Interviewer: A glutamate in a loop near the target's N terminus sits among three aromatic side chains of the starting binder, a nanobody. The target is a cysteine methyltransferase from Chloroflexota.

The target sequence is: MNEQAASPELPLYERIYALVCQIPPGRVATYGQIANIVGGCSARLVGYAMAALRNMERPEVPWQRVINRSGKISIHDPIGKYHQRELLEQEGVYFDRNDQIDFKEFGWLGPP

The starting nanobody is: EVQLVESGGGLVQAGGSLRLSCVASGIIISRHMMAWYRQPPGNERDWVATIIGDLTFYADSVKGRFTVSRDNAKNTLYLQMNSLEPEDTATYYCWDYKSRIWGQGTLVTVSS

Predicted structure:
């Protein structure tokens, strides 16, 4: 009868979160890597999407596994930075003496 | 140059099945979020399905009837359409979110 309404596509942020959920524990991805796979967005927008999780009840999205291309945590706030580090260390991720993660050891190769 | 070429459309009776193909060149589809859209005659293009890695998402109107998949060795995206209804009549397009490239489309006509 009136079934012409299209089902809405997932919003861009939800596509970002869906991809981030595929990063295994103990692996990390960069903002740019996420942006490149999702398409239609920048690394900066991925950063905004990760920050937006503070206002959502989405504990299943492993935002901690997204870091900058230098292998470092981007959060400037010391409490938030420590929190992300702690979550990653609980997953077995190692930070060297320069507070950097070795992508050869811990980098995510992308979805299967 | 990125190209997407859809095929496999045709005329099918209600209740029937078709498998659409989208052969990609200029990208590696396993590294991209990809989608199927469709444009019914005289209407706007509607989202049908999205695939990234092992995750798939479907419009409500096709859930349980359509399956998106890919063959990475052939760099080909598929849409298996079962239990087709006349309302599925449309030109079907594949979409690469990163390159923002559409194919030329393949027409599916479902008769009563």
């Amino acid at each position: 009868m009136n079934e012409q309404a299209a089902s809405p596509e997932l919003p861009l942020y939800e596509r970002i979160y869906a991809l981030v959920c595929q990063i295994p524990p103990g692996r990390v991805a960069t903002y740019g890597q996420i942006a490149n796979i999702v398409g239609g967005c920048s690394a900066r927008l991925v950063g905004y999407a990760m920050a937006a999780l503070r206002n959502m009840e989405r504990p299943e999205v492993p935002w901690q596994r997204v870091i900058n291309r230098s292998g470092k945590i981007s959060i400037h706030d010391p409490i938030g930075k420590y929190h992300q580090r702690e979550l990653l260390e609980q997953e077995g991720v190692y930070f060297d003496r320069n507070d950097q993660i070795d992508f050869k050891e811990f980098g995510w190769l992308g979805p299967p | 140059e990125v190209q997407l070429v859809e095929s496999g459309g045709g005329l099918v009776q209600a209740g029937g099945s078709l498998r659409l193909s989208c052969v990609a060149s200029g990208i590696i589809i396993s590294r991209h979020m990809m989608a199927w859209y469709r444009q019914p005659p005289g209407n706007e293009r509607d989202w049908v399905a999205t695939i990234i890695g092992d995750l798939t998402f479907y419009a409500d109107s096709v859930k349980g009837r359509f399956t998106v998949s890919r063959d990475n060795a052939k760099n080909t995206l598929y849409l298996q359409m079962n239990s087709l209804e006349p309302e599925d009549t449309a030109t079907y397009y594949c979409w690469d979110y990163k390159s923002r490239i559409w194919g030329q489309g393949t027409l599916v006509t479902v008769s009563s």

How do they fit together?

Designer: Every structure and binding outcome here is a prediction from a modelled interface, not a measurement. Numbering runs sequentially along each chain rather than by an antibody scheme.

That glutamate, target E9, hydrogen-bonds with the binder's Y37 and Y97 and lies against its W47. Binder M33, I52, L55 and F57 cover a helical patch that includes target R15, A18, L19, Q22, I37 and V38. Binder D54 and R70 reach P112, at the end of the target's C-terminal tail.

Interviewer: Describe how the D54N variant binds compared with the starting design.

Designer: It is predicted to bind more tightly, and it becomes the parent sequence, on which further changes are made. In CDR2, D54 rests against target P112. Asparagine keeps that contact and adds a backbone hydrogen bond with target Q22. It is nearly the same shape as aspartate, so removing a negative charge near the target's chain end may also help.

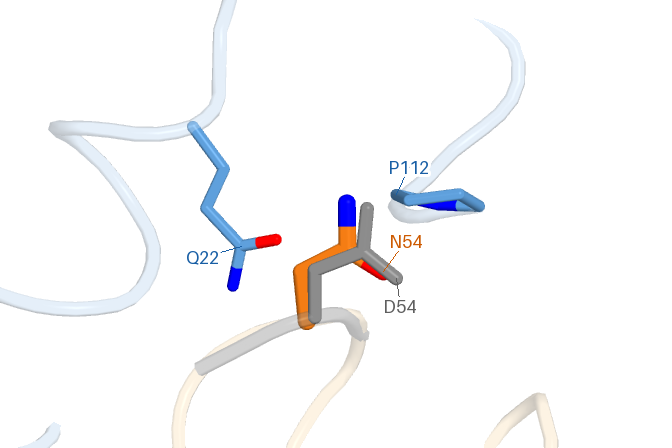
D54N beside target Q22 and P112, with the old side chain in gray, the new one in orange and target residues in blue. Each close-up shows one of several predicted models, with close polar atoms joined by dashes; the description keeps to bonds found in a majority of the models.

Interviewer: Is binding better after S30R and Y97H, or not?

Designer: Better, by prediction, and both are carried forward. In CDR1, S30 only grazes target P111, whereas the longer arginine hydrogen-bonds to that residue's backbone and leans on target P112. In CDR3, histidine keeps the tyrosine's hydrogen bond to target E9 but gives up its packing against E9 and R15. Binder T50 also gains a bond to E9. This step cannot divide the credit between the two changes.

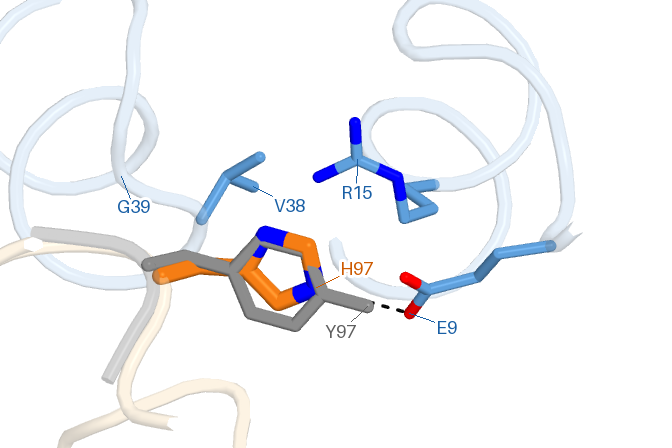
Y97H with target E9, R15, V38 and G39.

Interviewer: Characterise the effect of R31N with G53E.

Designer: Very unfavourable: modelled binding suffers greatly, and the parent sequence stays. R31 in CDR1 brushes target N36, I37 and L109, while G53 in CDR2 brushes target Q22, P111 and P112. The variant cannot be placed reliably, so there are no new contacts to read. A glutamate may not fit where glycine sits, but either change could be responsible.

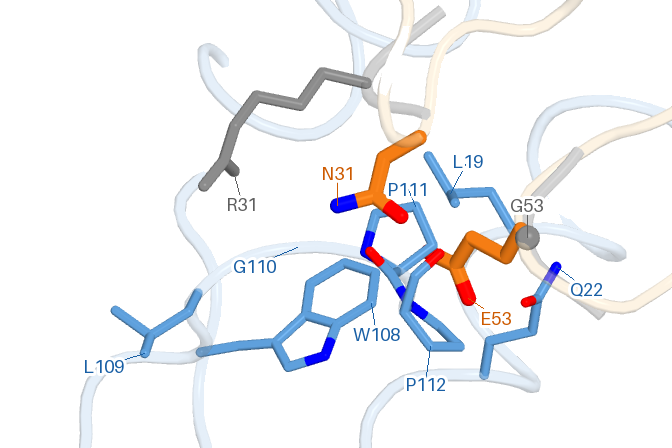
R31N and G53E laid onto the parent's pose, near target L19, Q22 and W108 through P112.

Interviewer: How does the variant with R31W and I52Q compare in affinity?

Designer: It is predicted to fall far short of the parent sequence, and is set aside. I52 in CDR2 nestles against target L19 and I37 and makes a backbone hydrogen bond with Q22. Polar glutamine may suit that greasy patch poorly, and tryptophan may be too bulky at binder position 31. With no dependable binding mode for the variant, both remain guesses.

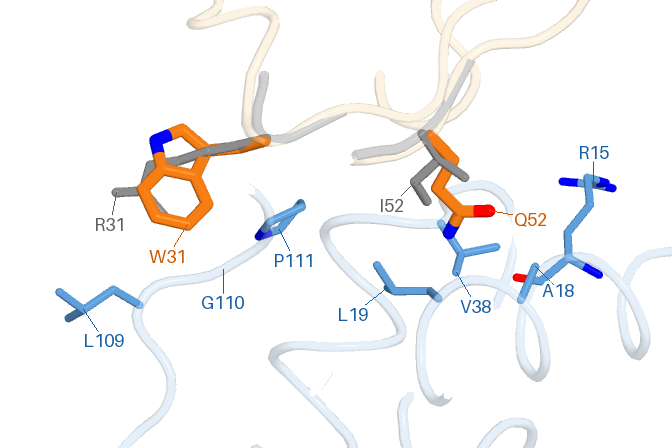
I52Q and R31W laid onto the parent's pose, near target R15, L19, V38, L109 and P111.

Interviewer: Does F57Y do anything to binding at all?

Designer: Yes, it weakens predicted binding, so phenylalanine stays. Either ring at this CDR2 position lies against target L10 and A18. Elsewhere, binder R30 loses its packing against target P112, and binder D46 gains contact with target A6. The added hydroxyl may be costly beside two nonpolar side chains that offer it no hydrogen bond.

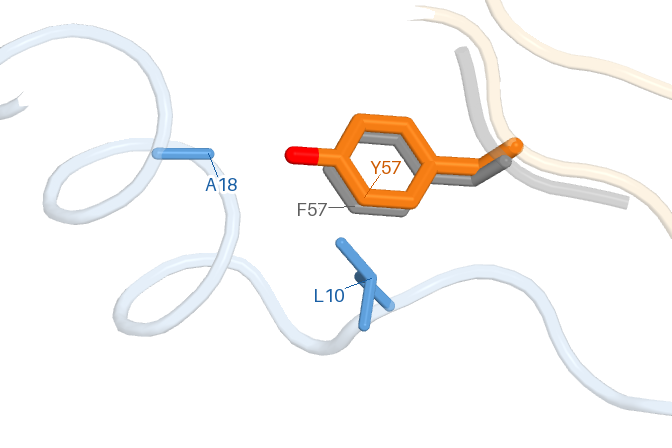
F57Y beside target L10 and A18.

Interviewer: Describe how the G53W variant binds relative to the parent sequence.

Designer: It is expected to bind far more weakly, and glycine is retained. The light contacts with target Q22, P111 and P112 give way to a complex with no trustworthy arrangement. Here the change at binder position 53 is enough by itself. There may be no room for a large ring, or the loop may need a backbone shape that glycine adopts most easily.

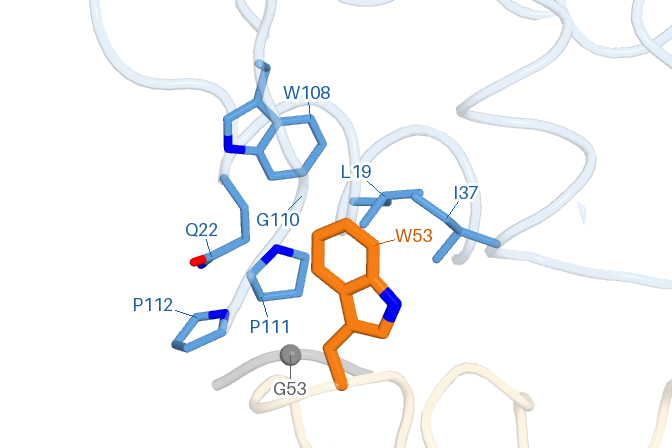
G53W with target L19, Q22, I37, W108, P111 and P112.

Interviewer: Is binding better after G53Y and F57H?

Designer: No, it is computed to be much worse, and neither is kept. The variant finds no convincing position on the target. Tyrosine replaces the same glycine with another large ring, while histidine brings polarity to the spot facing target L10 and A18. The G53W result makes the first a plausible cause, without clearing the second.

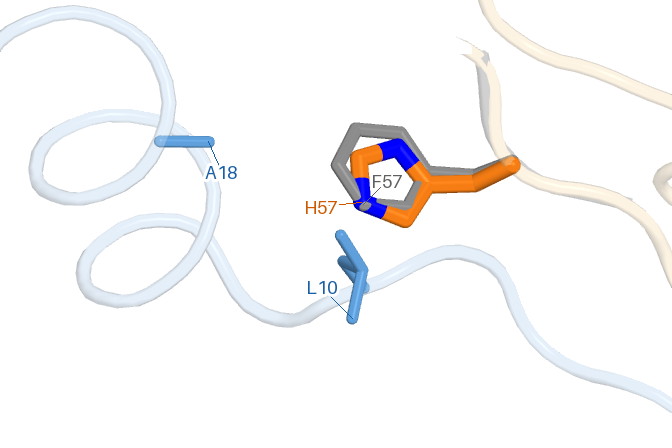
F57H laid onto the parent's pose, beside target L10 and A18.

Interviewer: Characterise the effect of M33Q.

Designer: Unfavourable: predicted binding suffers, so methionine remains. M33 in CDR1 lies against target R15 and V38, and its backbone bonds to that of target I37. Glutamine preserves all this and adds hydrogen bonds to R15, including its backbone. Binder I52 and H97 also gain contact with R15, though I52 loses target I37. Burying an amide means stripping away its water, and the new bonds may not repay that cost.

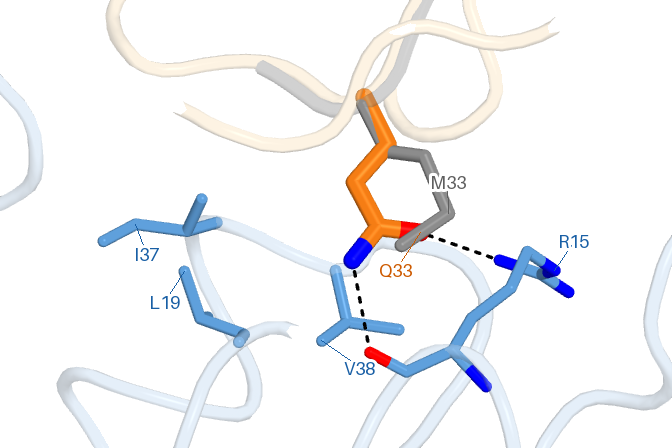
M33Q among target R15, L19, I37 and V38.

Interviewer: I would like to know how R31L compares in affinity.

Designer: It outperforms the parent sequence in the prediction and takes its place. Like arginine, leucine only skims target N36, I37 and L109, though it also brushes G110 and P111. The firmer gains are elsewhere: binder R30 adds a hydrogen bond to the backbone of target L109 and packing against P111, and binder D46 meets target A6. A smaller, uncharged neighbour may let R30 settle onto the tail.

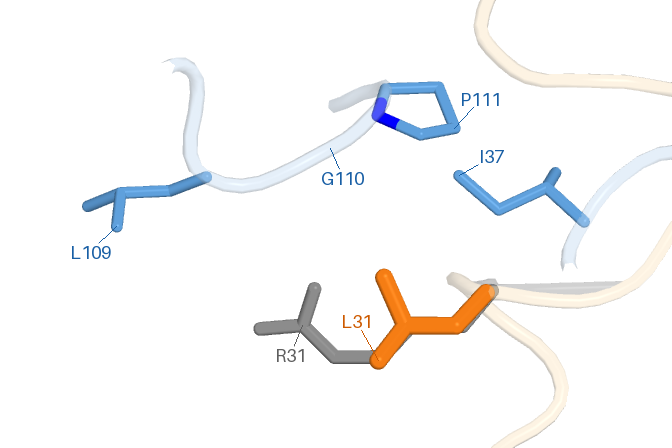
R31L near target I37, L109, G110 and P111.

Interviewer: Do L55F and F57Y together do anything to binding?

Designer: Not really, the pair is neutral as modelled, and is not adopted. In CDR2, L55 touches target A18 and Q22, whereas F55 touches L10 and A18. Binder Y57 keeps only target L10. Binder I52 also loses target L19, and binder K98 loses its hydrogen bond to target N36. The new phenylalanine may make up for these losses by covering the nonpolar patch.

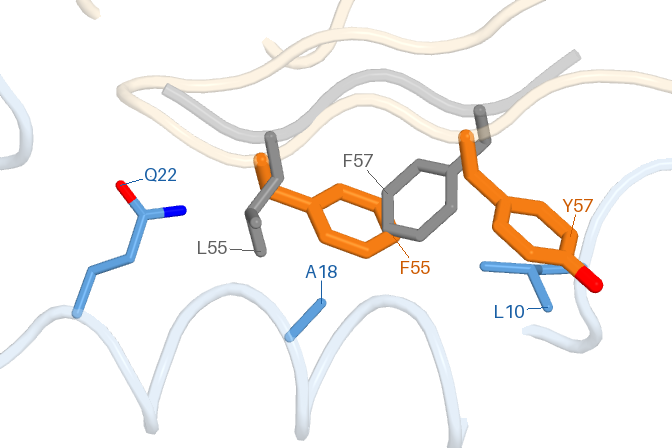
L55F and F57Y with target L10, A18 and Q22.

Interviewer: Describe how the variant with F57Y and A59K binds.

Designer: More weakly than the parent sequence, the prediction says, so both are dropped. Tyrosine again holds target L10 but not A18. A59 in CDR2 just reaches target S7, while lysine finds no lasting partner, and neighbouring binder D60 loses its backbone hydrogen bond with S7. The lysine seems to offer nothing in return, though its own effect is not isolated.

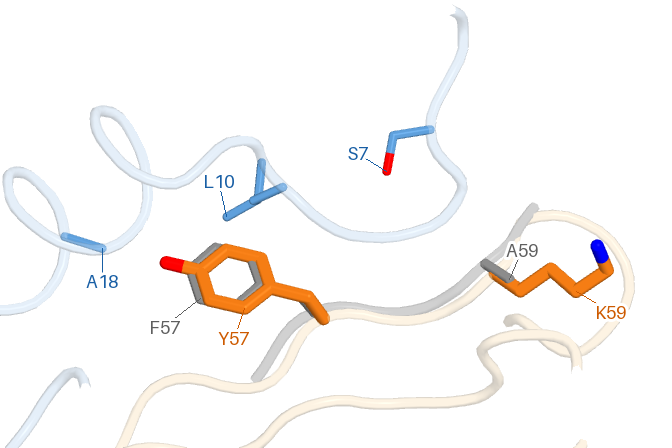
F57Y and A59K with target S7, L10 and A18.

Interviewer: Is binding better after R30T, or not?

Designer: It is predicted to be worse, and arginine stays. R30 bonds to the backbones of target L109 and P111 and lies along P111 and P112. Threonine scarcely reaches P111, and binder K98 loses its bond to target N36. Threonine can donate a hydrogen bond too, but it appears too short to deliver one here.

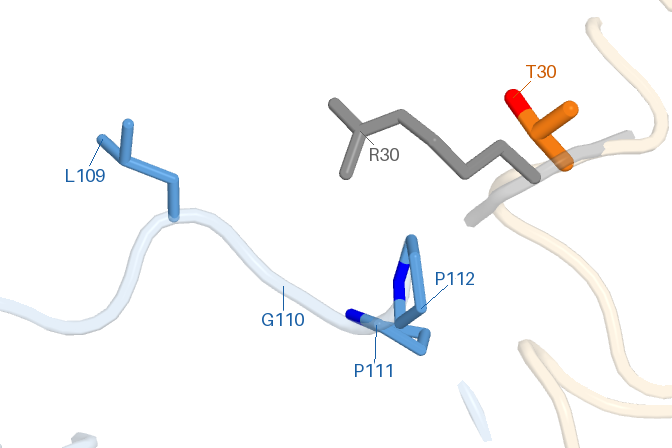
R30T beside target L109, G110, P111 and P112.

Interviewer: Characterise the effect of F57Y alone, now that the parent sequence carries L31.

Designer: Unfavourable: computed binding suffers, and F57 is retained. The ring still meets target L10 and A18. Binder H97 gains contact with target R15, while binder R30 loses its packing against target P111. The repeated loss supports the idea that the hydroxyl is unwelcome. It also suggests that L55F offsets the tyrosine's cost when the two are paired.

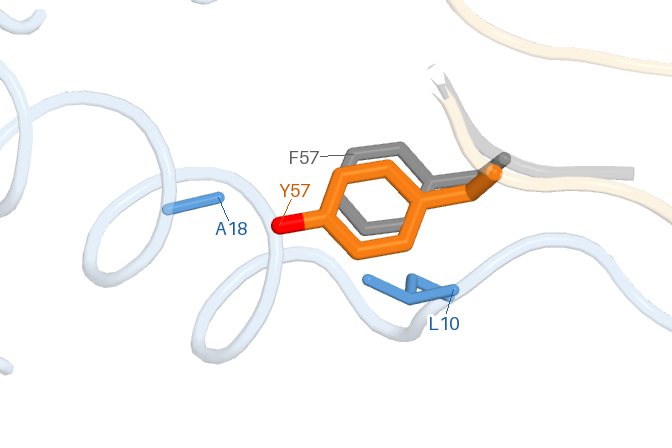
F57Y with target L10 and A18.

Interviewer: How does R30S compare with the parent sequence in affinity?

Designer: Its predicted affinity falls far short, and it is not kept. Serine makes only glancing contact with target P111, giving up arginine's hydrogen bonds and packing along the tail. That again points to a need for reach. The contacts do not explain why serine fares worse than threonine.

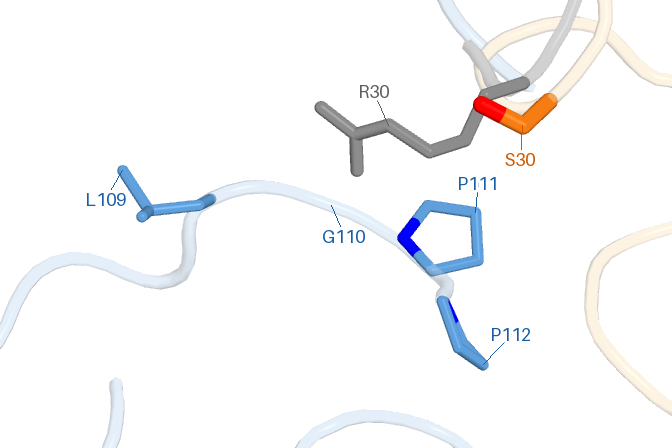
R30S beside target L109, G110, P111 and P112.

Interviewer: Does H97L do anything to binding?

Designer: Yes, it greatly weakens modelled binding, so histidine stays. H97 hydrogen-bonds to target E9 and rests on G39, whereas leucine only lies against target R15. The binder's framework also loses contacts along the target's N-terminal loop: D46 with A6, and both W47 and D60 with S7. Tyrosine and histidine can each donate a hydrogen bond to E9 and leucine cannot, so that bond may help hold the loop in place.

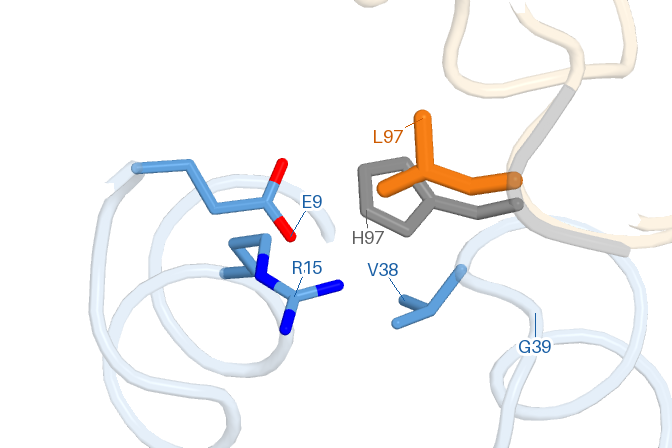
H97L with target E9, R15, V38 and G39.

Interviewer: Describe how the I52L variant binds.

Designer: It is predicted to bind more weakly than the parent sequence, which stands. Isoleucine touches target L19, I37 and P111, linking the helices with the tail. Leucine keeps L19 and the backbone bond with Q22, but trades I37 and P111 for R15. Binder F57 also loses target A18. The two side chains are isomers, so the position of the branch probably matters.

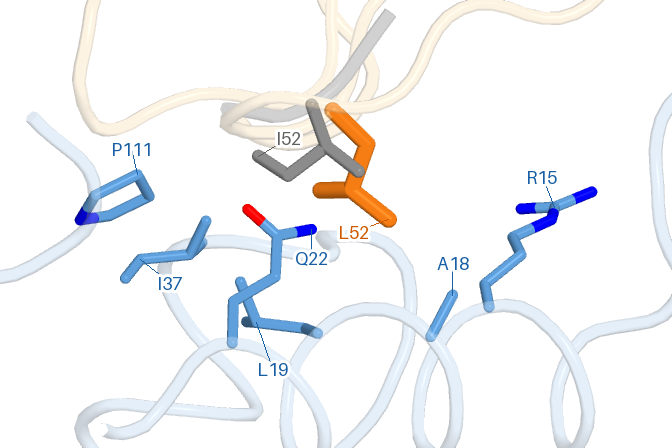
I52L among target R15, A18, L19, Q22, I37 and P111.

Interviewer: Is binding better after G53D and L55R?

Designer: No, it is expected to be far worse, and neither is carried forward. Charged side chains replace both the glycine and the leucine that covers target A18 and Q22, and no reliable complex emerges. This fits the other replacements of G53, although the arginine's share is unknown.

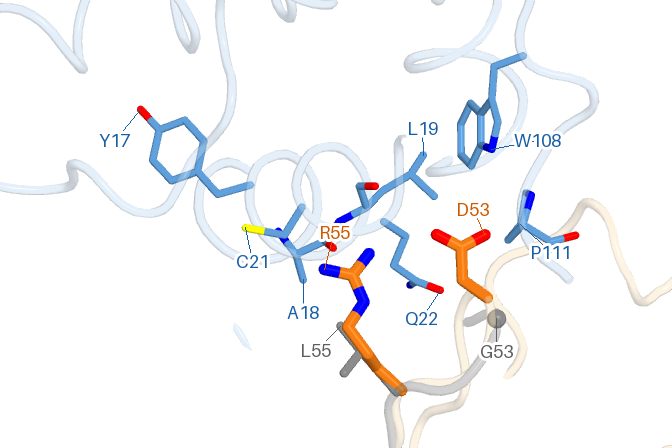
L55R and G53D laid onto the parent's pose, near target A18, L19, Q22, W108 and P111.

Interviewer: Which design comes out best overall?

Designer: The one carrying S30R, R31L, D54N and Y97H. It is predicted to bind far better than the start, with a confidently modelled interface.

Its sequence is: EVQLVESGGGLVQAGGSLRLSCVASGIIIRLHMMAWYRQPPGNERDWVATIIGNLTFYADSVKGRFTVSRDNAKNTLYLQMNSLEPEDTATYYCWDHKSRIWGQGTLVTVSS

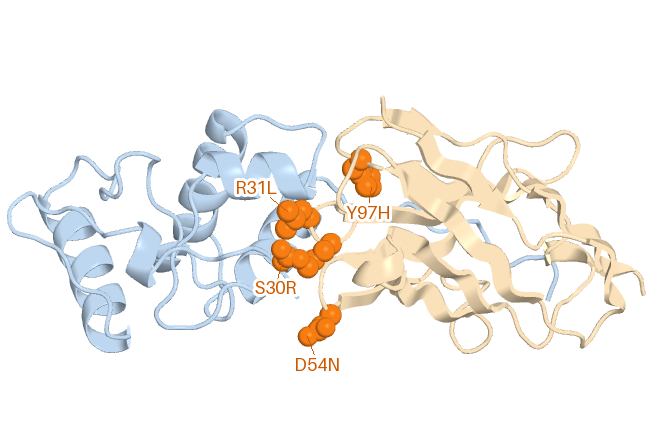
The whole final complex, with the target in pale blue, the binder in pale orange and the side chains that differ from the start as orange spheres.

Interviewer: What does this target want from a binder?

Designer: The predictions favour hydrogen-bond donors around target E9, supplied by binder Y37, T50 and H97, with binder D46, W47 and D60 lying along the same target loop. At the target's tail, they favour a long donor at binder position 30, as arginine provides, with leucine over arginine at 31 and asparagine over aspartate at 54.

Against the helices, they favour closely fitting nonpolar side chains on the binder: methionine at 33, isoleucine at 52, leucine or perhaps phenylalanine at 55, and phenylalanine at 57. They also favour keeping glycine at 53, since every variant replacing it fares far worse, though only tryptophan is tried alone. They argue against short side chains at 30, losing the donor at 97, shifting the branch at 52, and adding polar groups at 33 or 57, even where new hydrogen bonds form.